# Fitting a minibinder to a toxin-activating acyltransferase

How does a small protein grip a surface crowded with arginine? The target, a toxin-activating lysine-acyltransferase from an unclassified Roseovarius, presents long, positively charged side chains beside nonpolar patches and exposed strand edges. A binder must accommodate all of these at once.

Target sequence: MRAPPPQVMQRMGEITWLLRHSPGYENADLDRVDALFLQPLLIDQVRVFRKNEEPVGLVVWAFLDAEAEARYLADGVLRADDWKSGQAFWFTDFLAPFGHVAALTRAACRFIPPGQIGYGTRRNSDGSVRRITRHRHVAG

Starting binder, 72 residues: MANEEMRRLDAAIDRIRAEGREAGAETVLATVQLSEDPASILELRFTFFPDGSVDIEVLDPGEELPGITEPA

Computed backbone of the complex, before any changes:
Amino acid sequence: MRAPPPQVMQRMGEITWLLRHSPGYENADLDRVDALFLQPLLIDQVRVFRKNEEPVGLVVWAFLDAEAEARYLADGVLRADDWKSGQAFWFTDFLAPFGHVAALTRAACRFIPPGQIGYGTRRNSDGSVRRITRHRHVAG
Amino acid sequence: MANEEMRRLDAAIDRIRAEGREAGAETVLATVQLSEDPASILELRFTFFPDGSVDIEVLDPGEELPGITEPA
């Protein structure tokens, strides 16, 4: 695989900065960062938000088919081919290590296709799904 | 500094669910303030389902916080 374009490389730098400040990701290995962030970034399914030229948050999403959804719910894992395997919109990550959760939540919900439901999970510390959340498109 | 606002949001969802169950309500309208900053206010509609899932709808149009932008 060739090196990503410069814009992708810059985005990965911003993502890494946010991960450094996010509990649960402080010591993430490169394979995990690749699987959770680089793979969706290469297909434009990551958005990094900035304030005063500094990254402050991000949102990651997938469009899943039934098999990918089942694996995601069971294990929290997506293969590279899963990220755009179907039509069900799932938020896979949302980071706001410096706050701004209200504004970032509204901004993230803009990416849900209008008329569709955006799904999310809340997971227990052992990785199991505690709750499925459903969200709607926010105009803006 | 940590994810305090996220923790407050998660706690608010649990509290609102508990209060709604006591009142027999499946749909609850709530205003949640996530920090001392008034810009941290979300107006939400929660719908709680028997399987434990929840619909969360943002009701306020919201204004962008000054300085938050998307990369070009």

All structures and outcomes here are computed, and none is measured. Each mutant is compared with the parent sequence, the best design up to that point.

## V54W

Binder Val54 lies in the strand that pairs with the target. What happens if it becomes tryptophan?

Result: The mutant is predicted to bind worse. Valine packs on target Arg131 and Thr133 and pairs its backbone with Ile132 and Arg134. Tryptophan loses the Arg131 and Ile132 contacts, and binder Ser53 also lets go, suggesting that the bulky ring disturbs the pairing.

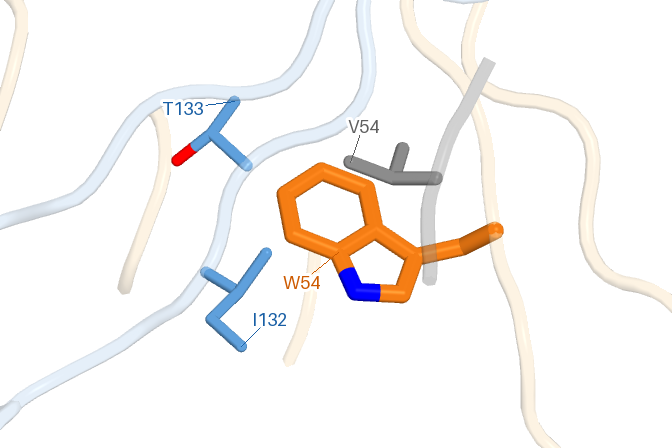
V54W near target Ile132 and Thr133, with the old binder laid onto the new pose; old side chains are gray, new ones orange and target residues blue. These views use one predicted model apiece and draw its polar contacts as dashes; the text goes by what most predictions agree on, which may be fewer bonds.

## D10T

Can threonine stand in for Asp10 in the binder's first helix?

Result: The predicted loss is large. Aspartate forms a salt bridge with target Arg122, which neutral threonine cannot reproduce. The mutant has no reliable pose, so the missing charge is a likely but unconfirmed cause.

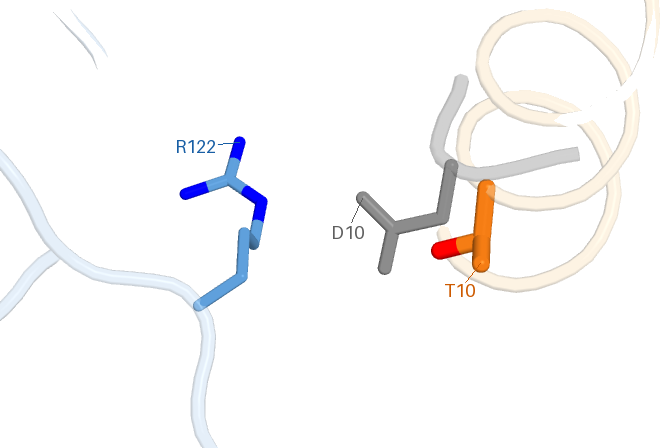
D10T laid onto the earlier pose, beside target Arg122.

## I41A + P61V + E64L

How does the binder respond to a smaller strand residue and two nonpolar loop substitutions?

Result: The modelled interface deteriorates. Ala41 keeps its backbone hydrogen bond to target Arg106, while Val61 finds no lasting partner. Leu64 trades a salt bridge with target Arg110 for packing on Ala107. That trade may be costly, but the mutations are not tested separately.

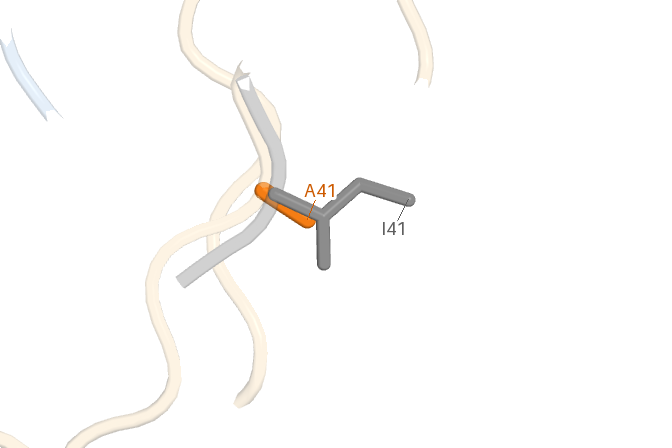
I41A, with no target residue close enough to be drawn.

## S53R + P61D + I68E

What follows from adding a positive charge to the binder's pairing strand and two negative charges to its tail?

Result: The combination is predicted to be advantageous and becomes the parent sequence. The pose shifts. Ile68 had packed on target Lys51 and His100, whereas Glu68 forms a salt bridge with Arg11 and pairs its backbone with Val48. Arg53 replaces serine's hydrogen bond to target Arg134 with packing, despite their like charges. Asp61, like proline, only grazes target Arg106. No single mutation can take the credit.

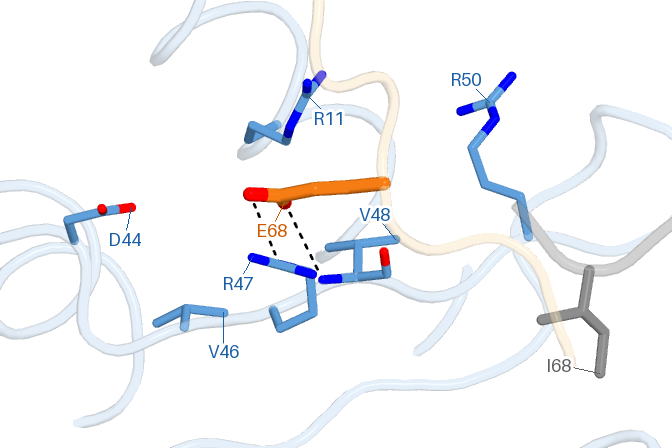
I68E near target Arg11, Arg47, Val48 and Arg50, with the old binder laid onto the new pose.

## D60E

Binder loop residue Asp60 now only brushes the target. Does a longer acid make a difference?

Result: The mutation is predicted to be tolerated, with little change, and the parent sequence stays. Glu60 reaches target Arg110 for a salt bridge and packs on Val138. Added contacts need not bring a predicted gain.

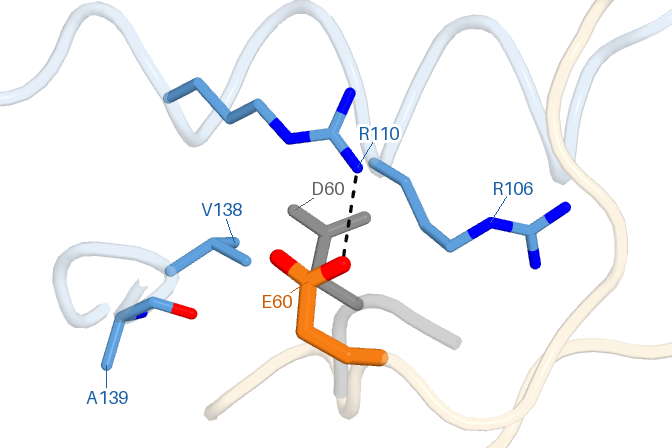
D60E with target Arg106, Arg110 and Val138.

## E5D

What if Glu5, in the binder's first helix, keeps its charge but is shortened?

Result: The mutant is predicted to bind far worse and cannot be placed with confidence. Glutamate packs on target Gly99 and Val101 and hydrogen-bonds to the backbone of His100 and Val101, where a helix begins. Backbone NH groups at helix starts welcome a carboxylate, and aspartate may be too short to reach them.

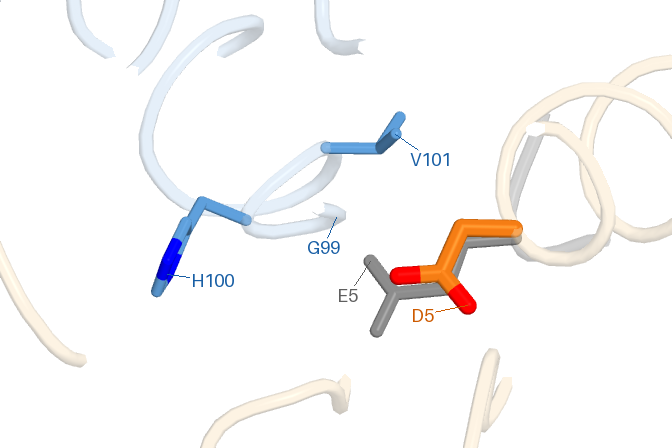
E5D beside target Gly99, His100 and Val101.

## E5W

Can a large aromatic ring serve at the same position?

Result: The mutation is predicted to be severely damaging, again with no dependable pose. Tryptophan offers packing surface but cannot accept glutamate's hydrogen bonds. Together, the two mutants suggest that this site needs both the carboxylate and its reach.

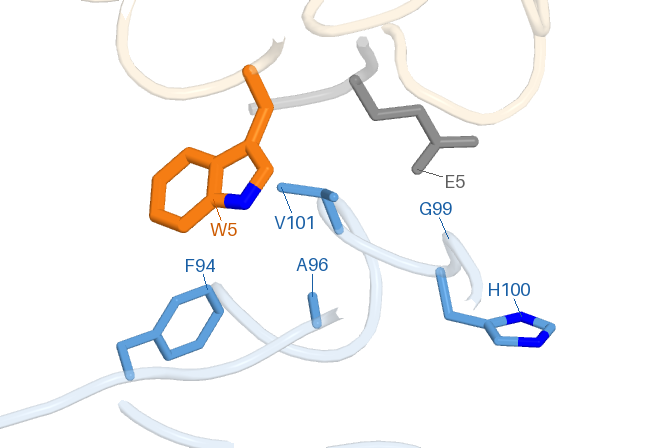
E5W among target Phe94, Gly99, His100 and Val101.

## P66E

Pro66 in the binder's tail pairs its backbone with target Arg50. How does glutamate compare?

Result: The modelled interface improves, and P66E is carried forward. Glu66 keeps that pairing, packs on target Arg50 and Lys51, and hydrogen-bonds to the backbone of Glu53. A long polar side chain seems to suit this turn. Elsewhere, binder Asp60 gains a salt bridge with target Arg106.

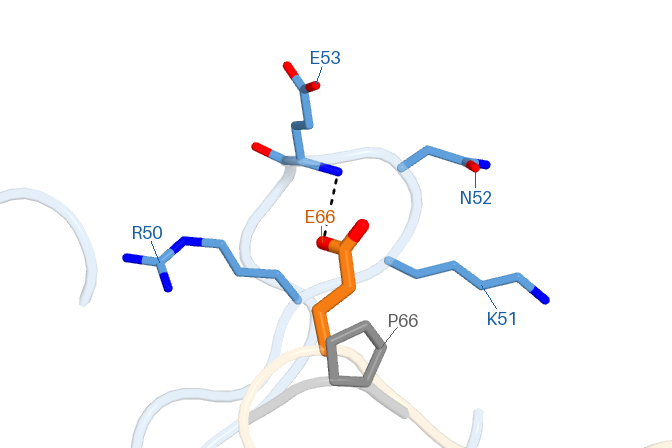
P66E alongside target Arg50, Lys51, Asn52 and Glu53.

## D55N

Asp55, in the binder's pairing strand, forms salt bridges with target Arg134 and Arg136. Will a neutral amide of similar shape do?

Result: This is a predicted loss. Asn55 hydrogen-bonds to Arg134 and still packs on Arg136, but the salt bridges are gone. Charge appears to matter between these arginines.

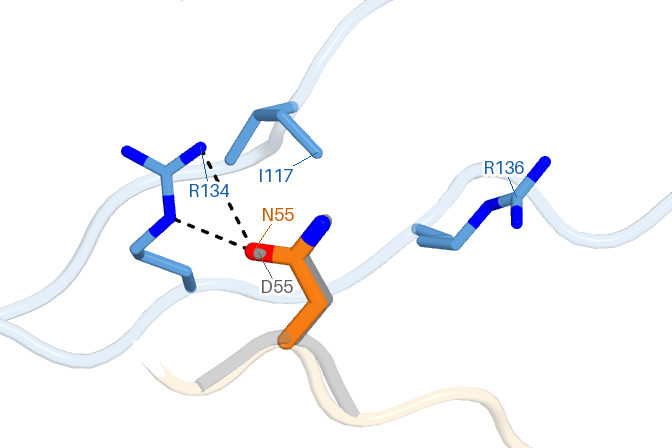
D55N with target Ile117, Arg134 and Arg136.

## L42Y + E57R + E66D

What happens when the binder takes a larger residue and a reversed charge in its strands, plus a shorter acid in its tail?

Result: The modelled interface deteriorates sharply, leaving no trustworthy pose. In the parent sequence, Leu42 packs on target Ala102 and Thr105, Glu57 on Arg136, and Glu66 on Arg50 and Lys51. Crowding, repulsion and lost reach are respectively plausible, but cannot be told apart.

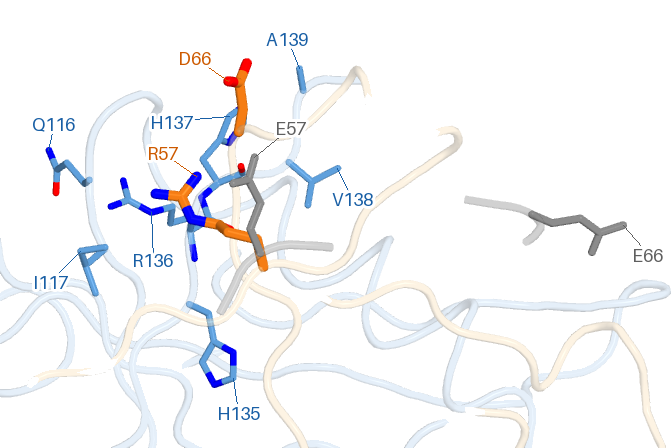
E66D and E57R laid onto the earlier pose, with target residues including His135, Arg136 and Val138.

## D55E

Suppose binder position 55 keeps its charge and grows longer. What then?

Result: The mutant is predicted to bind much worse. Glu55 retains the salt bridge with target Arg136 but merely packs on Arg134, and binder Val58, Asp60 and Glu63 lose contacts too. Taken with D55N, this suggests that the charge must also sit at aspartate's distance from the strand.

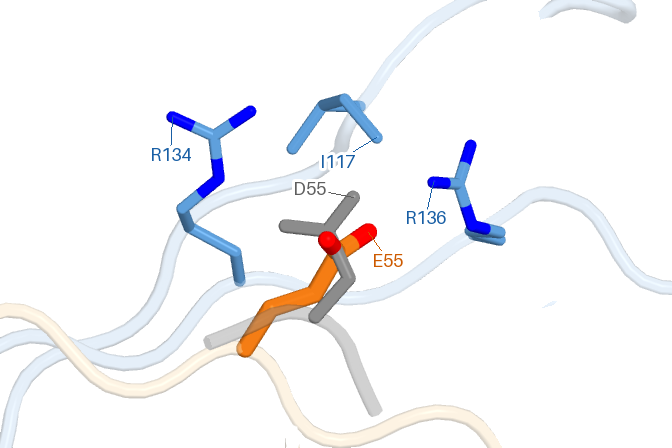
D55E near target Ile117, Arg134 and Arg136.

## D60N

Binder Asp60 currently pairs with target Arg106. What does removing its charge do?

Result: The mutant is predicted to bind better and becomes the parent sequence. Asn60 gives up the salt bridge and hardly meets Arg106, while binder Glu63 gains a hydrogen bond to target His100. These contacts do not readily explain the outcome, though, as with D60E, a salt bridge here seems to count for little.

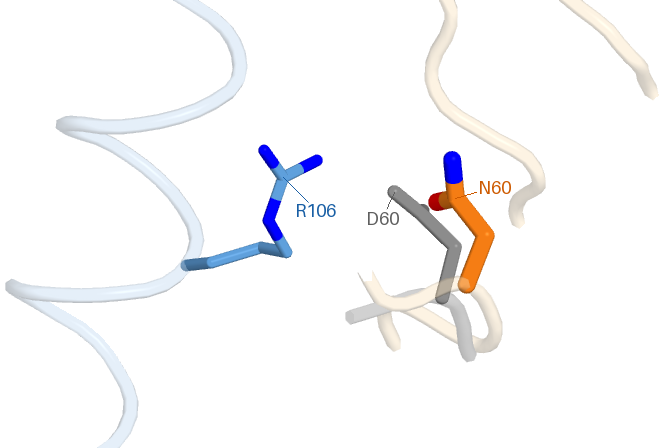
D60N beside target Arg106.

## N3V + L34A + D55S

How does the binder fare with two loop mutations and a serine in its pairing strand?

Result: A large loss is predicted, and the pose is uncertain. Asn3 has only glancing contacts, but Leu34 packs on target Val101 and Asp55 bridges Arg134 and Arg136. Losing that acid fits the earlier results at position 55, although shortening Leu34 may also contribute.

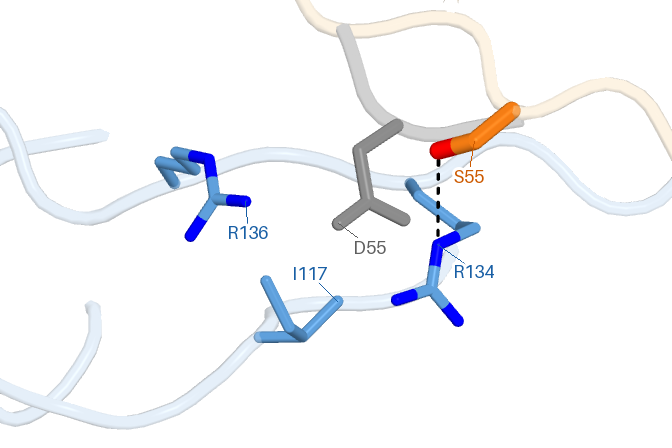
D55S with target Ile117, Arg134 and Arg136.

## F49Y

Binder strand residue Phe49 skims target Arg136. Does adding a hydroxyl matter?

Result: The predicted effect is about neutral, so phenylalanine stays. Tyr49 hydrogen-bonds to Arg136, but perhaps that bond merely replaces one with water.

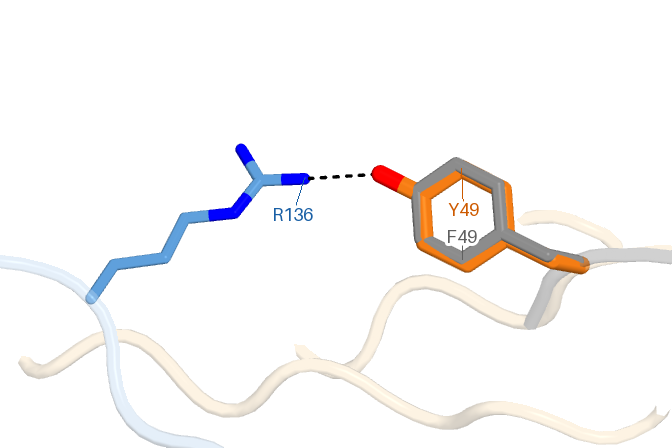
F49Y next to target Arg136.

## R53K

Can lysine replace Arg53 in the binder's pairing strand?

Result: Lysine is predicted to be tolerated, with no clear gain, and is not adopted. Both side chains pack on target Arg134 with like charges close together, so arginine's guanidinium group seems unnecessary.

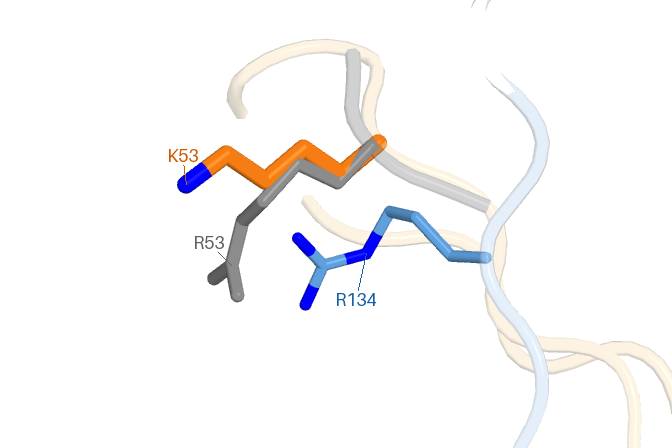
R53K beside target Arg134.

## R53K + V54M + E66L

What if that lysine comes with methionine next door and leucine in the binder's tail?

Result: The combination is predicted to be highly damaging. Lys53 behaves as before, and Met54, like valine in this pose, scarcely contacts target Arg134. Leu66 leaves target Arg50 and Glu53 to pack on Phe49, Lys51, Ala103 and Leu104, while binder Glu63 loses its hold on Lys51, His100 and Ala103. Since R53K alone is tolerated, the rearranged tail is a reasonable suspect, though V54M may share the blame.

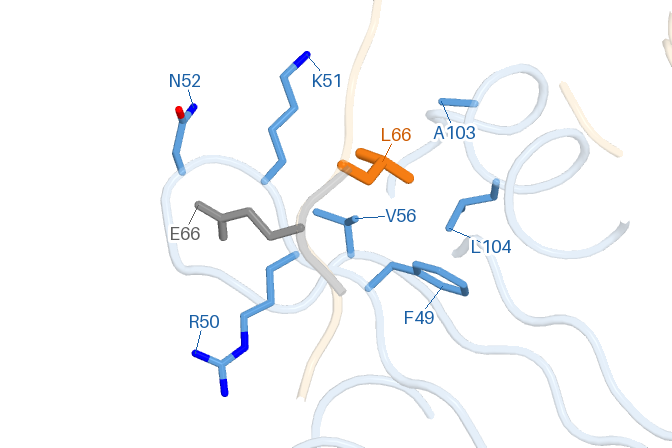
E66L among target Phe49, Arg50, Lys51, Ala103 and Leu104.

## The resulting design

The best design carries S53R + D60N + P61D + P66E + I68E. It is predicted to bind far better than the starting binder, with a confidently modelled interface.

Final sequence: MANEEMRRLDAAIDRIRAEGREAGAETVLATVQLSEDPASILELRFTFFPDGRVDIEVLNDGEELEGETEPA

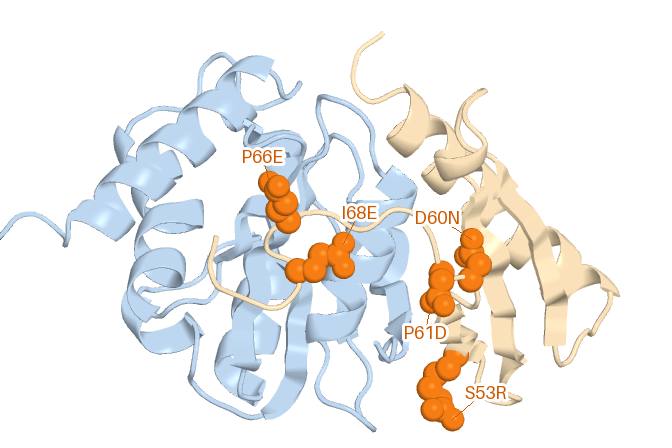
The whole final complex, with the target pale blue, the binder pale orange and side chains that differ from the start as orange spheres.

## What this target wants

The predictions favor acids of particular lengths: binder Glu5 at the backbone of target His100 and Val101, Asp10 facing Arg122, and Asp55 between Arg134 and Arg136. Binder Asp14 also pairs with target Arg130 and Arg131, though it is never varied.

Nonpolar binder residues Met6, Leu34 and Leu42 cover the patch around target Val101 and Ala102, while binder Ile56 pairs its backbone with target Arg134 and Arg136. In the tail, Leu65 packs around target Phe49 and Leu104, Glu66 holds the Arg50 region, and Glu68 now reaches Arg110.

The predictions argue against resizing Glu5 or Asp55, neutralizing Asp10 or Asp55, and placing a bulky ring at binder position 54. They also caution against offering every arginine an acid, since neutral asparagine is favored at binder position 60.